Mutating a nanobody against an HPt domain-containing protein

The target was an HPt domain-containing protein from Bacteroidia: MLAEIKKQFYNDTLRELEGINGKLSAEELPVNEHAVIAEKIFTISHQISGTGPMLGFNSSSVLSRKLEKTFYHIRSGEREITPQLLWQTKRAIEAIIKAISEENSQKEF

The starting nanobody, numbered sequentially like the target, was: QVQLVESGGGLVQAGGSLRLSCAASGFTSPIEGMYWYRQAPGKEREWVAAIFVSTGSTRYADSVKGRFTISRDNAKNTVYLQMNSLKPEDTAVYYCNVNAEGDELPFDTYWGQGTQVTVSA

A model of the two together, with the target as the first chain:
Amino acid sequence: MLAEIKKQFYNDTLRELEGINGKLSAEELPVNEHAVIAEKIFTISHQISGTGPMLGFNSSSVLSRKLEKTFYHIRSGEREITPQLLWQTKRAIEAIIKAISEENSQKEF
Amino acid sequence: QVQLVESGGGLVQAGGSLRLSCAASGFTSPIEGMYWYRQAPGKEREWVAAIFVSTGSTRYADSVKGRFTISRDNAKNTVYLQMNSLKPEDTAVYYCNVNAEGDELPFDTYWGQGTQVTVSA
């Protein structure tokens, strides 16, 4: 039951992260897509940081909390999306993907 | 204490070259990226070039592609901007910008004081 829940969470989360990563691979992200991508990034990072620890996704959850805080401030209007922020975000997403994949491979005893 | 020390600015004729340097010190977290920005009189600051420490990947603004090269000294936290085929439009204050991991906002950045580059016709 817990292993089934962990597998479903992993598969759904990875799919969403890879979709975001694909969008961020474009040389430039059109400005009219900024609000949509920012909401997606906040939502997935919030879900990982909230649910991930109970399923054993500790490192990916710590990384996700940093991204969640950043995009909370984007949503509130305190920070703007810049090319530098998008590049930093892509690298963070890639790190989270790596961490969650490694953690998903670990067996519970 | 974090310090970014820029150097290499000056006056140069159009078509000439300059090399900017930025020495980064006092960081307690890993540096993730190093960047050059510039601000011409009466204009907003604009990004010029980036280098990402982990991959060595580089990015350039369209206005400088093929003329400017960003590079990094692997033994030091020093970033360079080689500027060739300079044009009067490149006249600006050039700023070093560095980002490192932070505990509250993961993409906090640090700015240098700027160095003036003046390209005469």

All structures and effects on binding were computed, with none measured by experiment.

The call for the first mutant, Gly33Val/Asn99His/Leu105Ala, was that predicted binding went down from the starting design. In the binder's CDR3, Asn99 had hydrogen-bonded to target Gln88 and Leu105 had grazed target Lys69 and Arg79, while Gly33 in CDR1 had no lasting contact. A bulkier histidine may have fitted poorly against Gln88, but the mutant could not be placed reliably on the target, so its contacts were unknown.

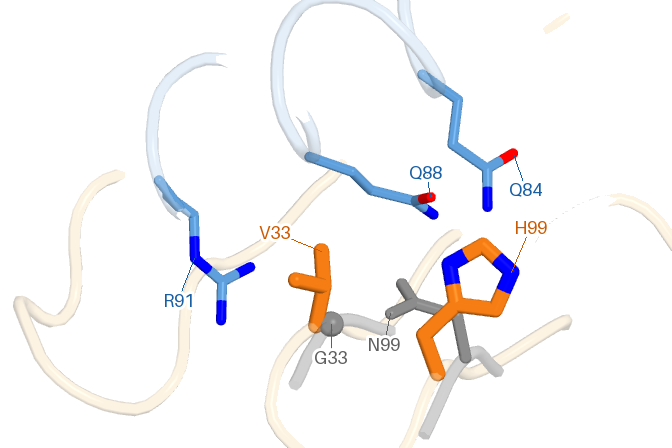
Asn99His and Gly33Val overlaid on the earlier pose near target Gln84, Gln88 and Arg91, with old side chains gray, new ones orange and target residues blue. Here and below, any dashes link polar atoms that lie close in one sampled model; only those that persist from model to model count as bonds in the text.

The Ser54Thr/Phe107Tyr mutant was predicted to bind more weakly than the starting design. Ser54 in CDR2 had brushed target Arg91, and Phe107 in CDR3 had rested against target Leu85 and Gln88. Both mutations were conservative, adding a methyl and a hydroxyl, yet the model settled on no dependable arrangement. The contacts did not explain why.

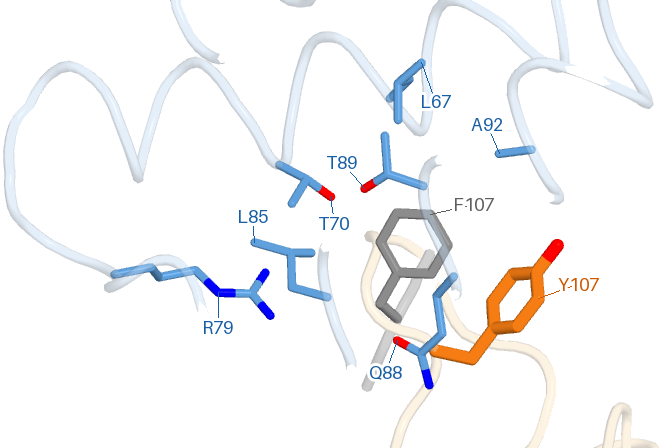
Phe107Tyr among target residues including Arg79, Leu85 and Gln88.

Asn99Tyr/Gly102Leu/Leu105Tyr gave a loss in predicted affinity. It enlarged three CDR3 residues: the hydrogen-bond partner of target Gln88, a glycine just reaching target Lys66, and the leucine near target Lys69. The added bulk may have crowded the loop, although the placement was too uncertain to tell.

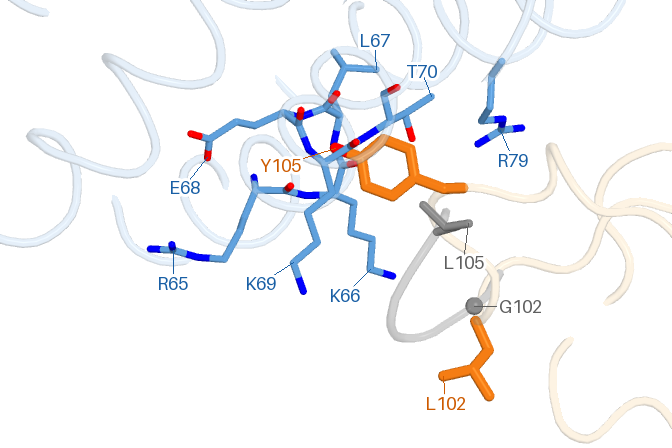
Leu105Tyr and Gly102Leu overlaid on the earlier pose near target Lys66, Lys69 and Arg79.

The binder with Gly102Lys/Phe107Asn/Thr109Ser was predicted to underperform the starting design, and its position on the target was unclear. In CDR3, it gave up the ring covering target Leu85 and introduced a positive charge near target Lys66, either of which could have hurt. Thr109 had only skimmed target Gln84.

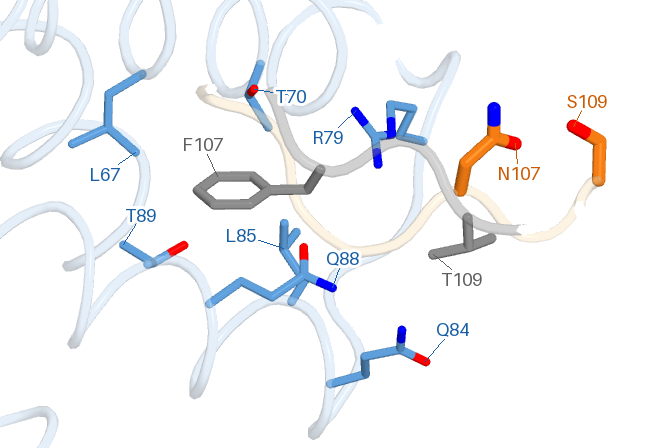
Phe107Asn and Thr109Ser overlaid on the earlier pose near target Gln84, Leu85 and Gln88.

For Glu32Trp/Tyr35Lys/Gly102Gln, predicted binding was down, with no trustworthy model of the complex. Tyr35 in CDR1 had lain against target Gln84 and Trp87, and a flexible, charged lysine was probably a poor substitute for its flat ring. Binder Glu32 and Gly102 had made only glancing contact with target Arg91 and Lys66, respectively.

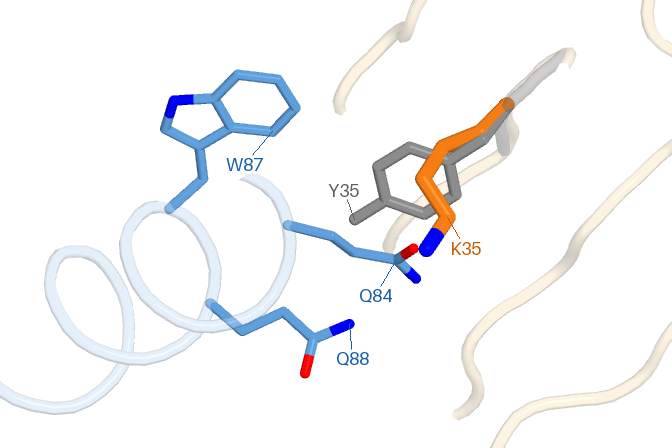
Tyr35Lys overlaid on the earlier pose beside target Gln84, Trp87 and Gln88.

The Ser54Thr/Asn99Asp/Pro106Ile mutant was predicted to be a far stronger binder than the starting design, and it became the best design so far. Binder Pro106 had packed only against target Lys66. Ile106 also reached target Leu67, Thr70, Gln88, Thr89 and Ala92, and its backbone hydrogen-bonded to Thr70. A branched hydrophobic side chain suits such a patch of helix surface, and removing proline frees a backbone NH.

Binder Asp99 kept the contacts with target Gln88 and added a hydrogen bond to Gln84, as a carboxylate can readily do with glutamine amides. Binder Thr54 hydrogen-bonded to target Arg91, while Ala50 in CDR2 lost its packing against target Trp87. The three mutations came together, so none could take sole credit.

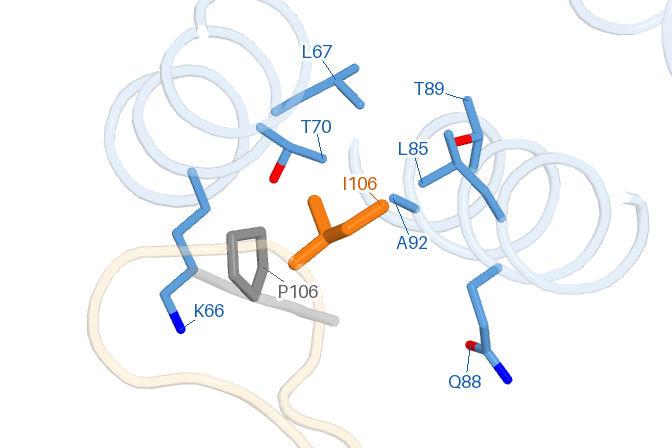
Pro106Ile against target Lys66, Leu67, Thr70, Gln88, Thr89 and Ala92.

Tyr35Thr/Arg59Ile/Leu105Trp brought a large loss in predicted affinity against this new best design. Binder Tyr35 and Arg59, the latter in CDR2, had both leaned on target Trp87, and Tyr35 had by now gained a hydrogen bond to target Gln88. Shorter side chains probably could not reach as far, while tryptophan may have overfilled the place of Leu105 against target Lys69 and Thr70. No credible binding mode emerged.

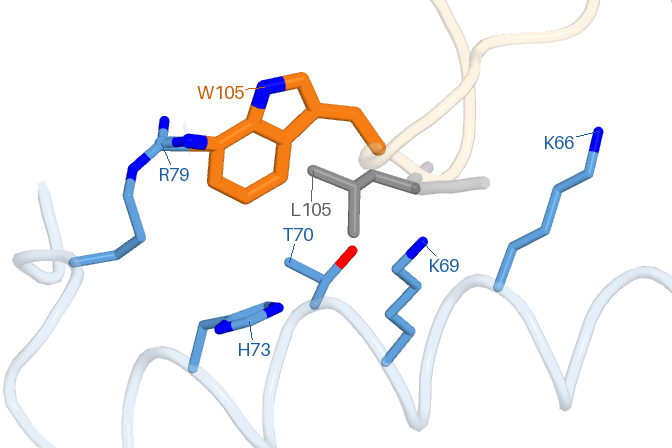
Leu105Trp near target Lys69, Thr70 and His73.

The binder with Thr54Ser/Asp103Glu/Ile106Pro fell far short of the best design so far in predicted binding. It undid two accepted mutations and lengthened a CDR3 residue that had brushed target Lys66. None of the three new residues held a stable contact, and the binder shifted. Its framework Trp47 moved from target Trp87 to Pro83, and Arg59 hydrogen-bonded to the backbone of target Glu27. The bond from binder Tyr35 to target Gln88 disappeared, as did a salt bridge from binder Glu104 to target Lys69. Asp99 was still present, so it was evidently not enough to hold this mutant in place.

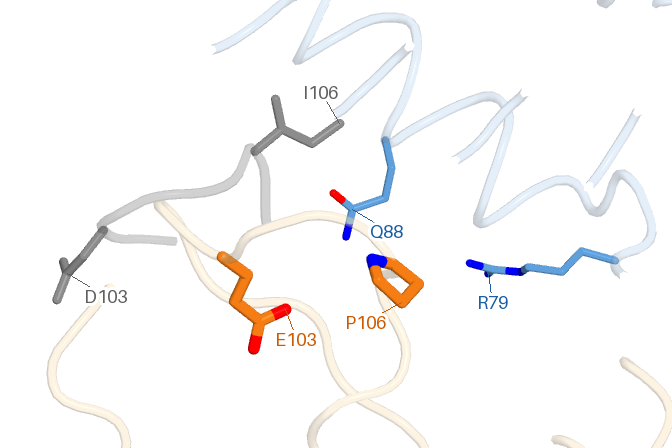
Ile106Pro and Asp103Glu near target Arg79 and Gln88, with the old binder overlaid on the new pose.

The call for Gly33Ala/Phe107Tyr was that predicted binding went up, and both mutations were carried forward. Binder Tyr107 kept the ring packing against target Leu85 and Gln88, and gained a hydrogen bond to Arg79 in a target loop. Ala33, like the glycine before it, only grazed Gln88. The gain came even though binder Tyr35 and Thr54 lost their hydrogen bonds to target Gln88 and Arg91. Phe107Tyr had earlier been part of a losing mutant, so its value may have depended on the surrounding residues, perhaps the remodelled CDR3.

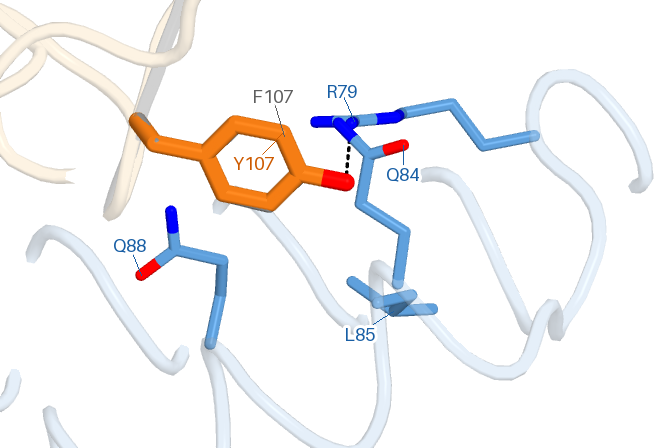
Phe107Tyr beside target Arg79, Gln84, Leu85 and Gln88.

The Ser29Arg/Pro30Ser/Thr109Ser mutant was a stronger predicted binder than the best design so far, and took its place. Binder positions 29 and 30 in CDR1 had no consistent target contact before or after, and position 109 still only skimmed target Gln84. The contacts therefore left the gain unexplained.

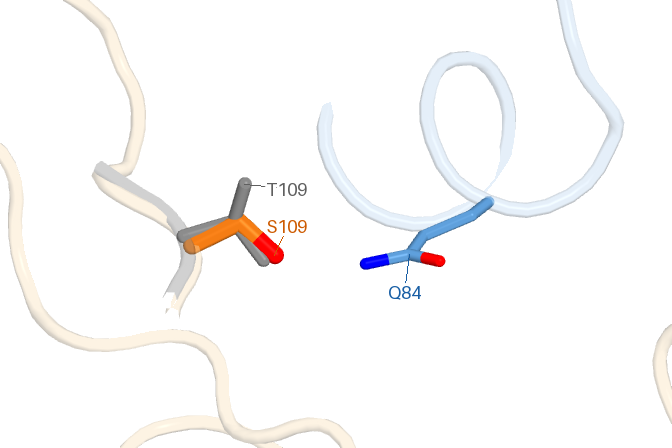
Thr109Ser near target Gln84.

Tyr35Asp/Asn97Asp led to a large drop in predicted affinity and an unresolved binding position. It removed the binder ring lying on target Gln84 and Trp87, and charged the CDR3 residue that had hydrogen-bonded to Gln84. With binder Asp99 already at that glutamine, the new carboxylates may have repelled one another and been costly to bury.

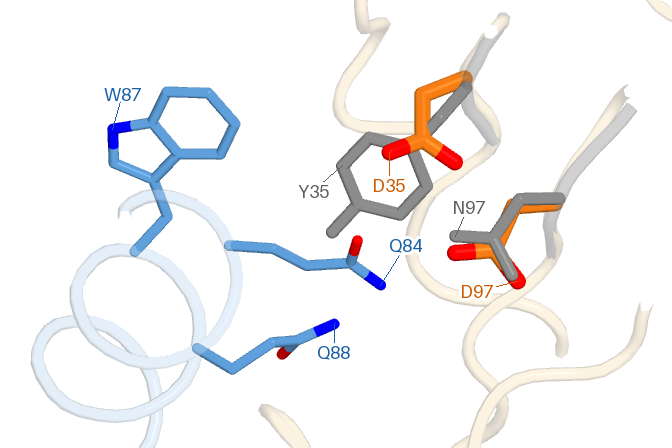
Tyr35Asp and Asn97Asp overlaid on the earlier pose near target Gln84, Trp87 and Gln88.

The binder with Glu104Gln/Leu105Thr was predicted to underperform the best design so far by a wide margin. Both CDR3 residues had engaged target Lys69, Glu104 through a salt bridge and Leu105 through packing. Glutamine lacks the charge and threonine offers less nonpolar surface, which probably loosened that grip, though the complex could not be modelled with confidence.

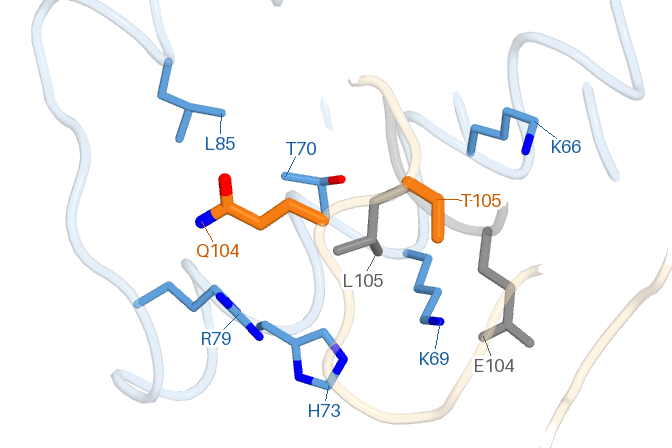
Leu105Thr and Glu104Gln near target Lys66, Lys69 and Thr70.

For Tyr35Leu/Phe52Tyr/Glu104Leu, predicted binding was sharply down, again without a reliable placement. Binder Tyr35 and Phe52, in CDR2, had both pressed against target Trp87. The mutant removed one ring, added a hydroxyl to the other and gave up the charge paired with target Lys69. Any of these could have contributed.

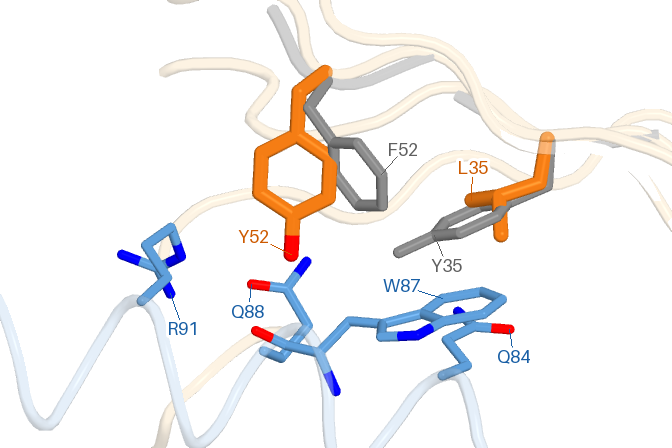
Phe52Tyr and Tyr35Leu overlaid on the earlier pose near target Gln84, Trp87 and Arg91.

The Arg59Ser/Gly102Asp/Ile106Leu mutant was predicted to bind far more weakly than the best design so far, and its contacts could not be established. Binder Arg59 had packed against target Trp87, and the backbone of Gly102 had by now formed a hydrogen bond to target Lys66. Ile106 had covered its broad patch, with backbone bonds to target Thr70 and Arg91. Serine is much shorter than arginine, aspartate restricts the backbone more than glycine, and leucine branches differently from isoleucine, so each was a plausible cause.

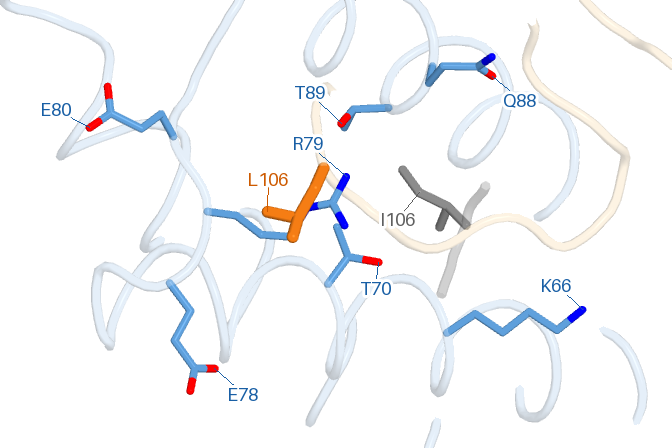
Ile106Leu overlaid on the earlier pose near target Lys66, Thr70, Gln88 and Thr89.

Ala50Gly/Asp99Glu/Leu105Ser produced a large loss in predicted affinity and no convincing complex. Glutamate kept the charge of binder Asp99, but its extra carbon may have spoiled the hydrogen bonds to target Gln84 and Gln88. Serine also removed the leucine that had packed against target Lys69. Binder Ala50 had only lightly touched target Trp87.

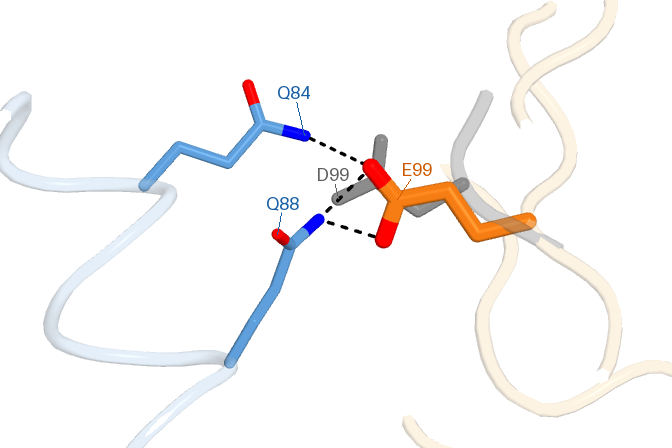
Asp99Glu beside target Gln84 and Gln88.

The binder with Tyr35Phe/Arg59Pro/Ile106Lys was predicted to trail far behind the best design so far. Its Phe35 kept target Gln84 but lost Trp87, Pro59 made no lasting contact, and Lys106 merely grazed target Gln88. A positive charge probably suited neither the nonpolar patch nor nearby target Lys66. The binder shifted, bringing its Ala33 onto target Trp87, its Trp47 onto target Pro83 and its Glu44 near the like-charged target Glu80. Binder Glu32 and Gly102 lost their holds on target Arg91 and Lys66.

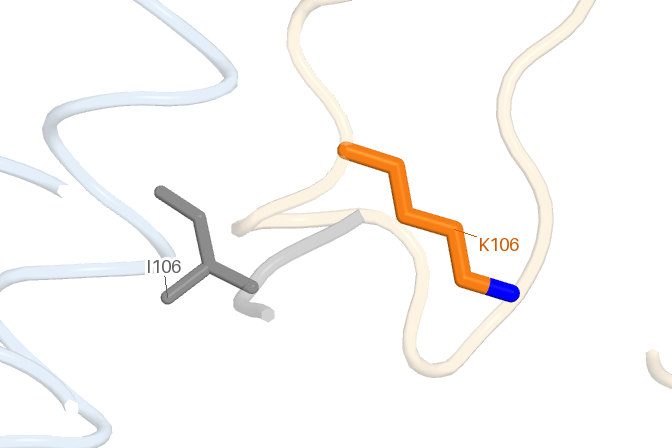
Ile106Lys with the old binder overlaid on the new pose, with no target residue close enough to be drawn.

The best design overall carried Ser29Arg/Pro30Ser/Gly33Ala/Ser54Thr/Asn99Asp/Pro106Ile/Phe107Tyr/Thr109Ser. It had a confidently modelled interface and was predicted to bind far better than the starting nanobody.

Its sequence was: QVQLVESGGGLVQAGGSLRLSCAASGFTRSIEAMYWYRQAPGKEREWVAAIFVTTGSTRYADSVKGRFTISRDNAKNTVYLQMNSLKPEDTAVYYCNVDAEGDELIYDSYWGQGTQVTVSA

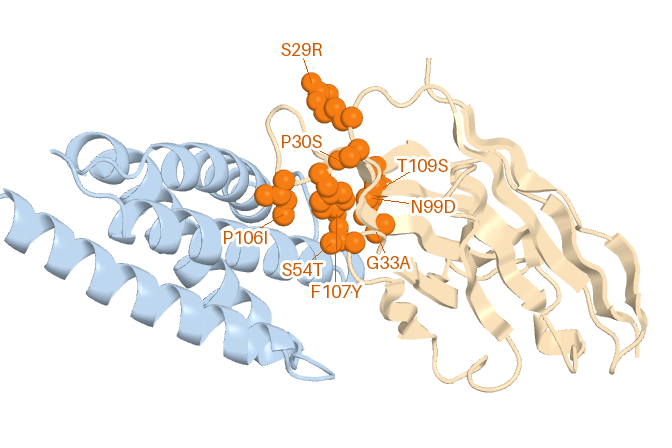
The whole final complex, with the target pale blue, the binder pale orange and the side chains that differ from the start as orange spheres.

Against this target, the predictions favored a CDR3 with a branched hydrophobic residue, Ile106, on the patch formed by target Lys66, Leu67, Thr70, Gln88, Thr89 and Ala92. Next to it, they favored Tyr107, covering target Leu85 and hydrogen-bonding to Arg79. Target Gln84 was met by hydrogen bonds from binder Tyr37, Asn97 and Asp99, with the short, acidic Asp99 also bonding to Gln88. Target Trp87 was surrounded by the rings of binder Tyr35, Trp47 and Phe52 and the long side chain of Arg59. The acidic Glu104 and nonpolar Leu105 held target Lys69, while the backbone of Gly102 reached target Lys66.

The predictions argued against replacing binder Tyr35, shortening Arg59, putting longer side chains at 99, giving Gly102 a side chain, removing the charge at 104, or exchanging Leu105 or Ile106. Every mutant combined several mutations, so these preferences were inferences from groups of changes and not isolated effects.